Q: The target is a DUF5329 family protein from Adhaeribacter.

Target sequence: MKKLLIFIILVSGTYQAALAQHASDQEKTEVSQSVNMTEEEKVNHLINYLRHLSGSVFIRNGNEYSPDKAADHLLSKWNKHKKKVKTAHGFVDRLATFSKTDEPYQIRLKDGSTIKCGDFLNQELKRIELQSSFLE

Starting minibinder: NDDDEDIDYDNMTPQQKRKFDLSNLVLNIKFDISLLEEAPASDPAKKARALKQLRKDLKAAQDEIEEIKAAEAAEQ

Predicted starting complex, target first:
Amino acid sequence: MKKLLIFIILVSGTYQAALAQHASDQEKTEVSQSVNMTEEEKVNHLINYLRHLSGSVFIRNGNEYSPDKAADHLLSKWNKHKKKVKTAHGFVDRLATFSKTDEPYQIRLKDGSTIKCGDFLNQELKRIELQSSFLE
Amino acid sequence: NDDDEDIDYDNMTPQQKRKFDLSNLVLNIKFDISLLEEAPASDPAKKARALKQLRKDLKAAQDEIEEIKAAEAAEQ
């Protein structure tokens, strides 16, 4: 039962170790939060997750805007509607997915790829809920 | 729903869903107005037309919300 992964890390190890450490720290923090997360805590996590998308831009009706503005907008919608939407899945589906013109909200990530905001948030929501279920 | 009723979206009637969707649209239009007002205008006349249309759309959405509220009150 060898630690083969440790040896492979040696050559690209500083870069791969930094990436693995960063991903591990994010995942560890997420798992700790999700163990006892209420639906409101899940929504606040998702909004904060968007807020910290450095190098990304949000796209609406051909206009680009910052992750901070996107996060503030979604927080405002959550605070307005949380009594009727209640769940993190409802937040993503009802508040974070569609514009007034049926165009989905979109994100251009720092790598240049584009993803629908709803799909991006669903991936993160599934991740935190799966990790909560795994630990329970 | 001014009554602060705690209804899940999935349990709403079509009219309640429409009112919710219009409330969401109002927030989106207000956001779009805010973005457009803050953006530098390479074409000020185009910006002015876009703002006028957004404000028209905002009023139309708000008016439909009030119509739905009135219809709901009449059913109660």
């Amino acid at each position: 039962m060898k630690k083969l992964l440790i040896f492979i890390i040696l050559v690209s190890g500083t870069y791969q170790a930094a990436l693995a450490q960063h991903a591990s720290d994010q995942e560890k923090t997420e798992v700790s939060q999700s163990v006892n997360m209420t639906e409101e805590e899940k929504v606040n996590h998702l909004i904060n997750y968007l807020r910290h998308l450095s190098g990304s831009v949000f796209i609406r009706n051909g206009n680009e805007y910052s992750p901070d503005k996107a996060a503030d907008h979604l927080l405002s919608k959550w605070n307005k509607h949380k009594k009727k939407v209640k769940t993190a899945h409802g937040f993503v589906d009802r508040l974070a997915t569609f514009s007034k013109t049926d165009e989905p909200y979109q994100i251009r990530l720092k790598d240049g790829s584009t993803i629908k905001c709803g799909d991006f948030l669903n991936q993160e929501l599934k991740r935190i809920e799966l990790q909560s279920s795994f630990l329970e | 729903n001014d009554d602060d009723e705690d209804i899940d979206y999935d349990n709403m009637t079509p009219q309640q869903k429409r009112k919710f969707d219009l409330s969401n649209l109002v927030l989106n239009i207000k956001f779009d107005i805010s973005l457009l007002e803050e953006a530098p205008a390479s074409d000020p006349a185009k910006k002015a037309r876009a703002l006028k249309q957004l404000r028209k759309d905002l009023k139309a959405a708000q008016d439909e919300i009030e119509e739905i509220k009135a219809a709901e009150a009449a059913e109660q």

A: Every structure and binding change here is a computed prediction, not a measurement.

Q: What does L35F do? Binder L35, in the first helix, rests against target Y65.

A: The design ranks worse, so the starting sequence remains the parent. F35 touches target Y65 and N63, while binder F20 loses contact with target R94. The larger ring may shift how the helix sits.

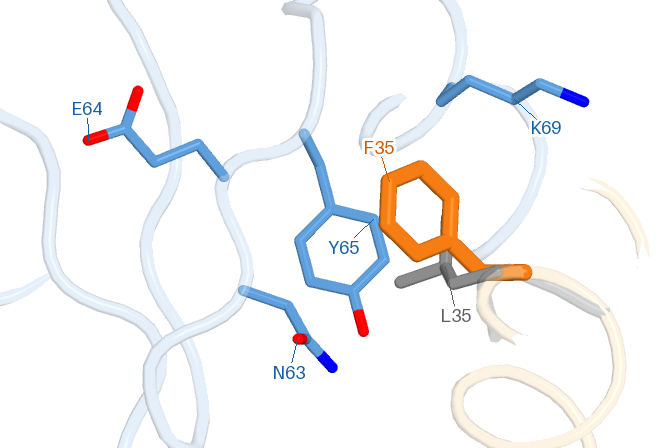
L35F near target N63 and Y65, with the old side chain gray, the new one orange and target residues blue. The close-ups each come from a single predicted structure, whose polar contacts are dashed; only those that persist from model to model count as bonds in the text.

Q: And N24V? In the same helix, N24 hydrogen-bonds to target K77 and the backbone of target R94.

A: It is predicted to bind better and becomes the parent. V24 trades those bonds for packing against target H81 and L95, which suggests this spot suits a small nonpolar side chain.

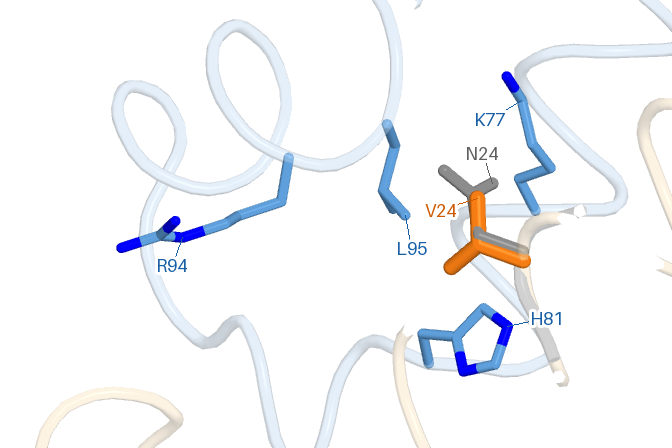
N24V with target K77, H81, R94 and L95.

Q: What about L27I+N28R+L35F? L27 lies against target K77 and K80, and L35 against target Y65. N28 hydrogen-bonds to target H73, K77 and Y105 and touches target F98.

A: This ranks far worse, with no reliable placement on the target. Arginine may be repelled by target K77, but the swaps' effects cannot be separated.

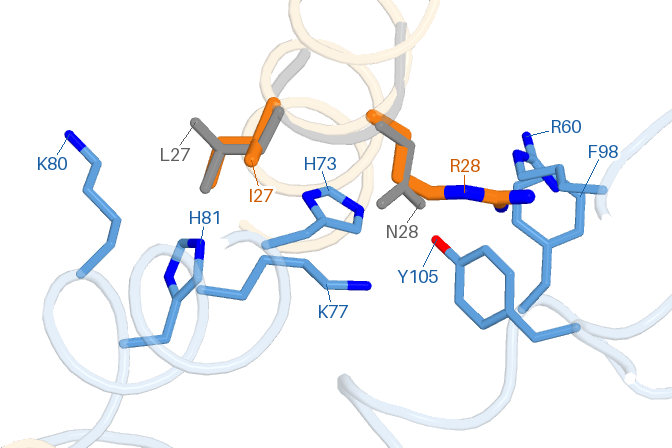
N28R and L27I overlaid on the parent's pose, near target H73, K77, K80 and Y105.

Q: How does L35K fare, replacing the leucine on target Y65?

A: It is expected to hurt greatly, and the binding arrangement becomes uncertain. Given L35F as well, the site seems to prefer a medium-sized nonpolar side chain.

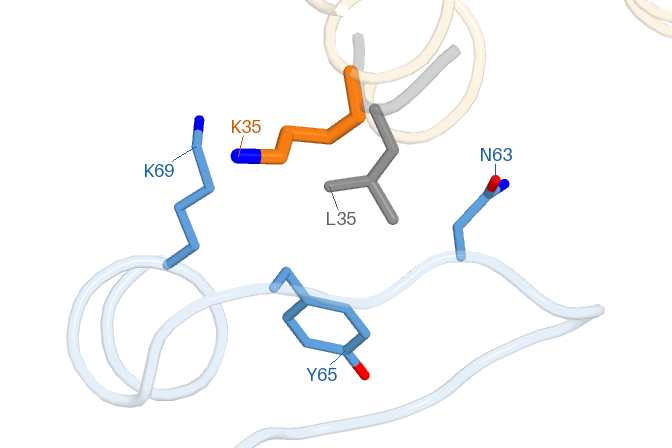
L35K overlaid on the parent's pose, near target N63, Y65 and K69.

Q: In the binder's opening loop, I7 only grazes target K83, K84 and K86. What happens with I7G?

A: It ranks about the same and is not kept. Glycine skims the same lysines, so the isoleucine side chain probably adds little in this parent.

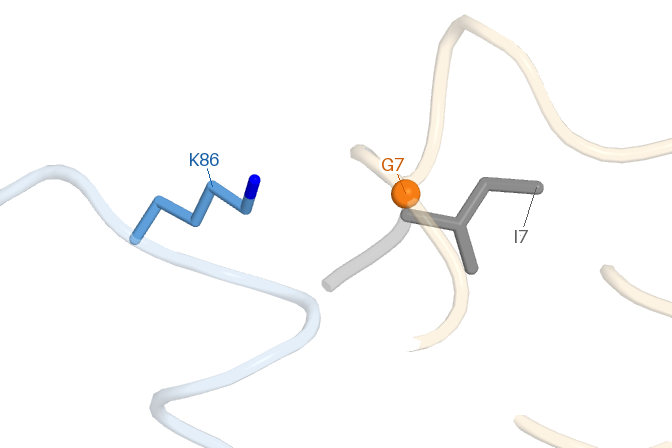
I7G beside target K86.

Q: And M12I? This loop methionine leans on target K84.

A: Binding is predicted to be far worse, and no dependable complex emerges. A flexible methionine may fit along the lysine's carbon chain in a way that branched isoleucine cannot.

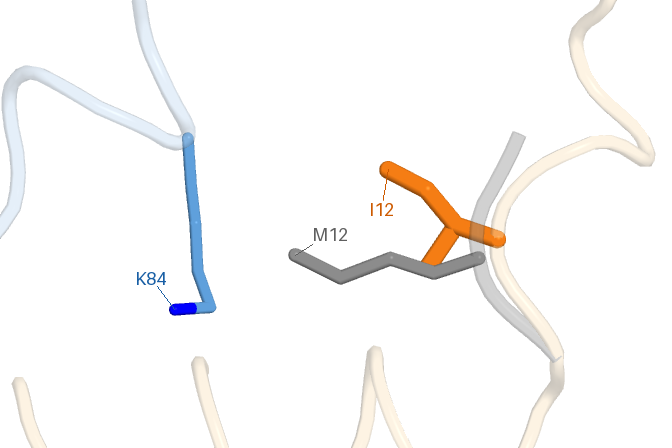
M12I overlaid on the parent's pose, beside target K84.

Q: What of L27F+D32G+E38Q? L27 contacts target K77 and K80, while D32 and E38 form salt bridges with target R60 and K69, respectively.

A: The design ranks far worse and cannot be placed with confidence. Removing acids that face a basic surface, loosening the helix with glycine and adding a bulky ring could each contribute.

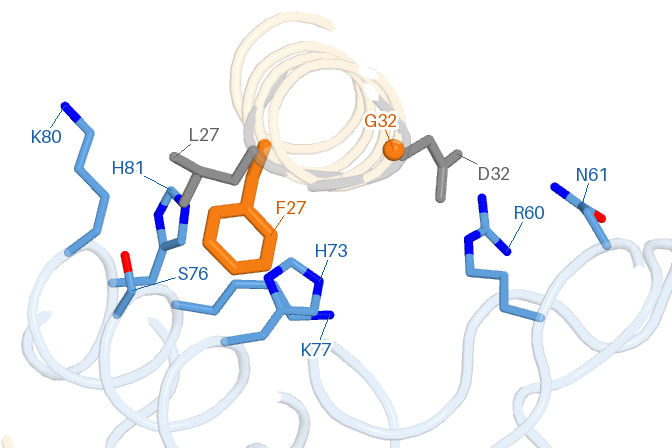
L27F and D32G overlaid on the parent's pose, near target R60, K77 and K80.

Q: V24 sits against target H81 and L95. What does V24P do?

A: It is expected to hurt badly. Proline keeps those contacts and binder S23 now packs against target H81, but binder D8 loses target K86, and binder Y9 loses its backbone bond to target K84. Proline probably distorts the helix and displaces the loop.

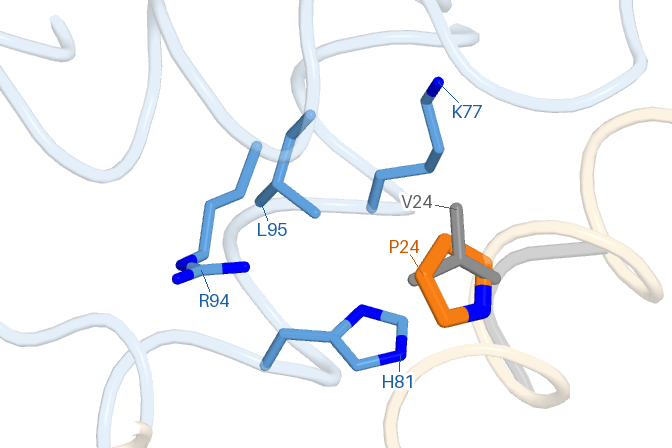
V24P with target H81 and L95.

Q: And D3Y? Early in the loop, D3 has a backbone hydrogen bond with target K84.

A: Predicted binding is essentially unchanged, and the parent stays. Tyrosine finds no lasting contact, so that bond seems dispensable.

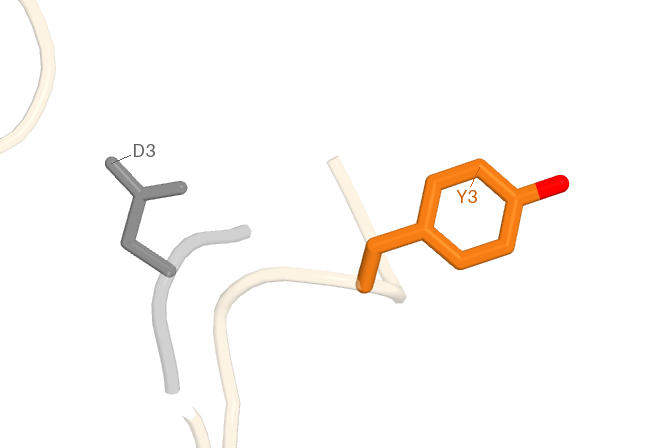
D3Y, with the parent overlaid on the new pose.

Q: How about V24S+N28S+F31L? V24 touches target H81 and L95, N28 bonds to target H73, K77 and Y105, and helix residue F31 nestles against target Y65, K69 and H73.

A: Together they rank far worse, leaving no trustworthy pose. Smaller side chains may leave the middle of the interface underfilled, though no one swap can be blamed.

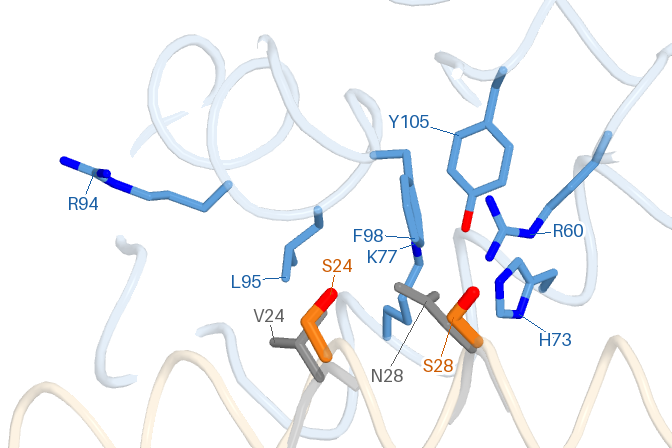
V24S and N28S overlaid on the parent's pose, near target H73, K77, L95 and Y105.

Q: What about N28S alone, at the position bonded to target H73, K77 and Y105?

A: It is predicted to bind worse. Serine keeps only the bond to target K77, probably being too short to reach the others. Binder D10 also loses its salt bridge to target R94, and binder S23 its hydrogen bond to target H81.

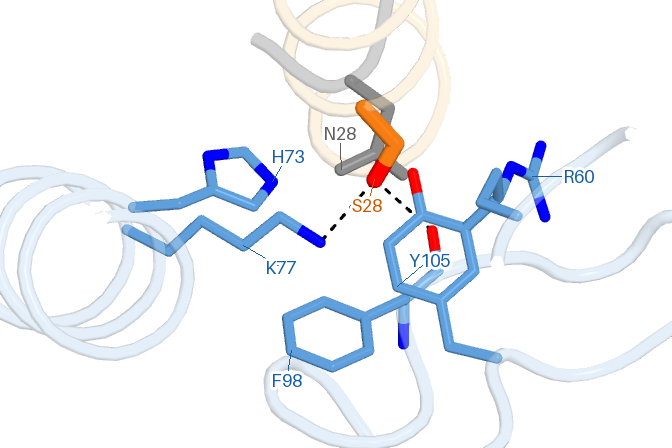
N28S with target H73, K77 and Y105.

Q: In the parent's loop, D10 forms that salt bridge with target R94. What does D10N do?

A: The swap is expected to help, and this design becomes the parent. N10 hydrogen-bonds to target R94, while binder D3 gains packing and a salt bridge with target K80. The benefit may come from the loop settling differently.

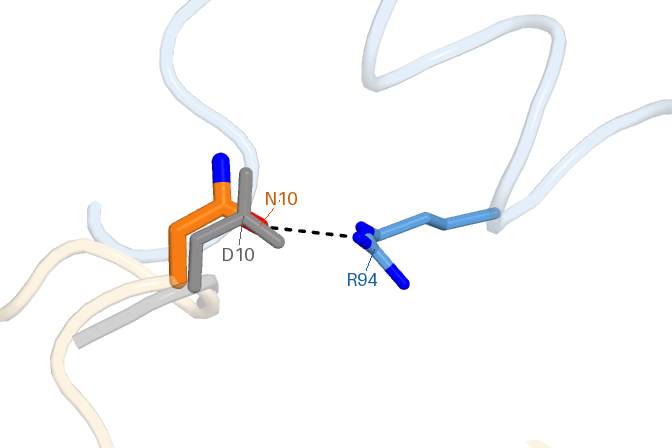
D10N beside target R94.

Q: And E5V+D21T+N28D? Loop residue E5 brushes target K83 and K84, helix residue D21 has no stable partner, and N28 bonds to target H73, K77 and Y105.

A: This ranks better, and all three swaps pass into the parent. D28 keeps the bonds to target H73 and Y105 and forms a salt bridge with target K77. Binder V5 and I7 gain backbone bonds to target K84 and K83, respectively, while T21 still lacks a partner. Aspartate plausibly offers asparagine's reach plus a complementary charge, but its share of the gain is not isolated.

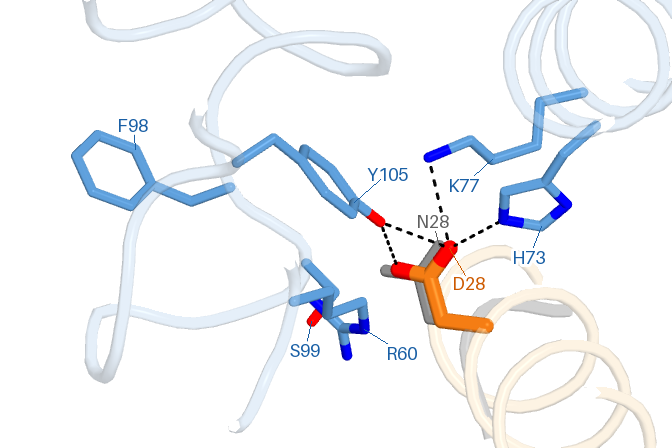
N28D with target H73, K77 and Y105.

Q: What happens with F31T, where the ring meets target Y65, K69 and H73?

A: The design is predicted to bind far worse. Threonine touches and hydrogen-bonds to target H73 but gives up the other partners, and binder D32 stops packing against target R60. New contacts from binder D32 to target Y65 and binder L35 to target K69 apparently cannot replace the broad ring.

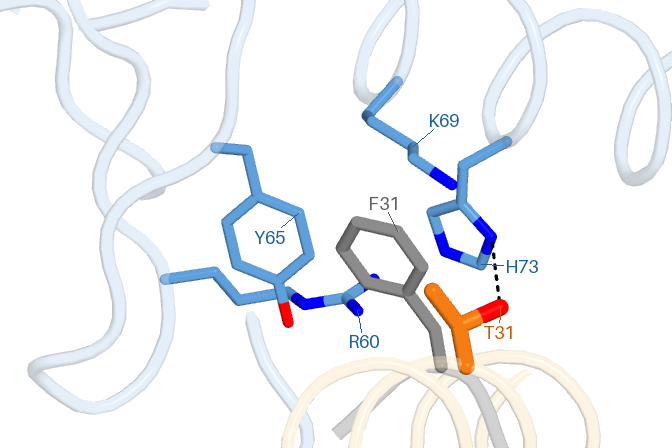
F31T with target Y65, K69 and H73.

Q: And F31L+D32N+L35I? F31 contacts target Y65, K69 and H73, D32 pairs with target R60, and L35 touches target Y65.

A: The combination ranks far worse, with no convincing bound structure. Losing the ring, losing the charge or reshaping position 35 could each matter.

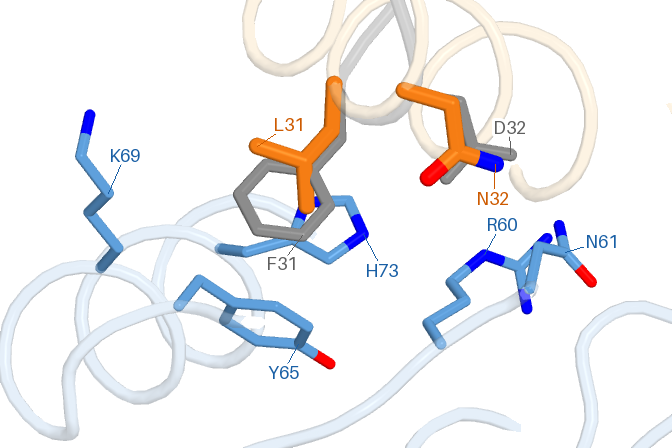
F31L and D32N overlaid on the parent's pose, near target R60, Y65 and H73.

Q: I7 now bonds backbone to backbone with target K83. What does I7K do?

A: It is expected to hurt. That bond disappears, and K7 only skirts target K84 and K86. Binder V5 gains packing on target K83, but binder D2 and D3 lose their holds on target K84 and K80. Since glycine was tolerated in an earlier parent, repulsion from the target's lysines is a likely cause.

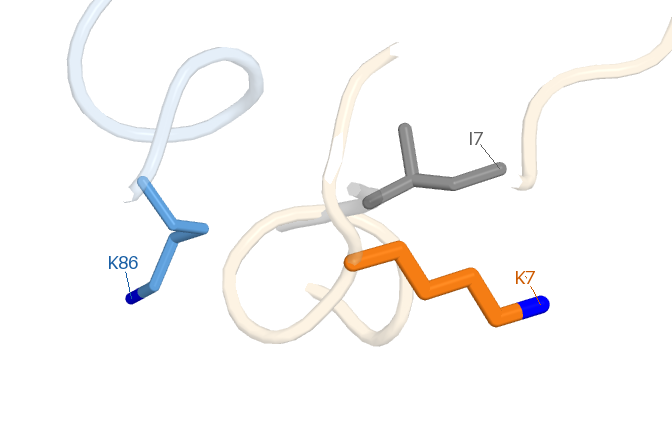
I7K beside target K86, with the parent overlaid on the new pose.

Q: What about D32E? D32 lies against target R60 and forms a salt bridge with it.

A: It ranks about level, so the parent stands. E32 keeps the salt bridge and exchanges the packing for hydrogen bonds to target N61 and N63. Charge may matter more here than length.

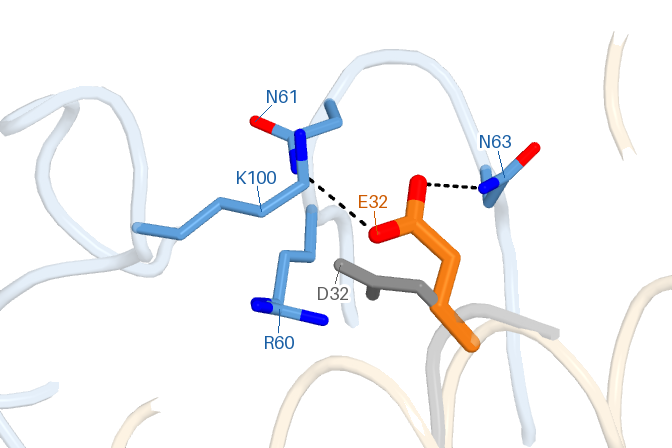
D32E with target R60, N61 and N63.

Q: Which design is best overall?

A: The one carrying E5V+D10N+D21T+N24V+N28D. It is predicted to bind far better than the start, with a confidently modelled interface.

Its sequence: NDDDVDIDYNNMTPQQKRKFTLSVLVLDIKFDISLLEEAPASDPAKKARALKQLRKDLKAAQDEIEEIKAAEAAEQ

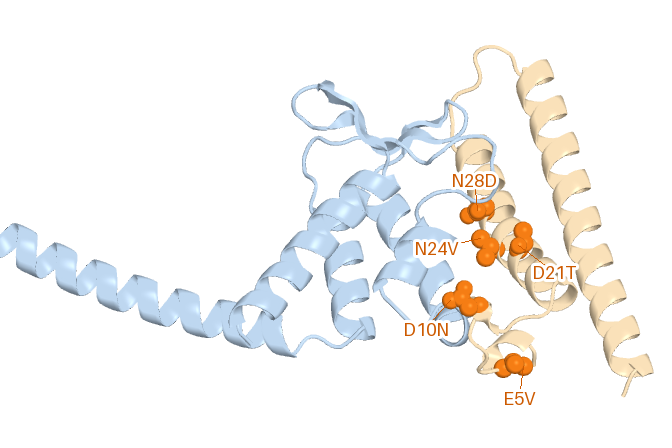
The final complex, with the target pale blue, the binder pale orange and side chains that differ from the start as orange spheres.

Q: What does this target want from a binder?

A: The predictions favor a helix that combines nonpolar packing with acids facing basic residues. For packing, they favor an aromatic ring at binder position 31 against target Y65, K69 and H73, valine at 24 against target H81 and L95, and leucine at 35 on target Y65. Acids suit binder position 28, by target K77, and position 32, by target R60, where either length serves. Binder F20 and L27 add packing and E38 pairs with target K69, though none was swapped alone.

In the loop, the predictions favor backbone bonds to target K83 and K84, methionine at binder position 12 and neutral asparagine at 10, so not every salt bridge is worth keeping. They disfavor lysine at binder position 7 or 35, phenylalanine at 35, isoleucine at 12, proline at 24, and smaller side chains at 28 or 31.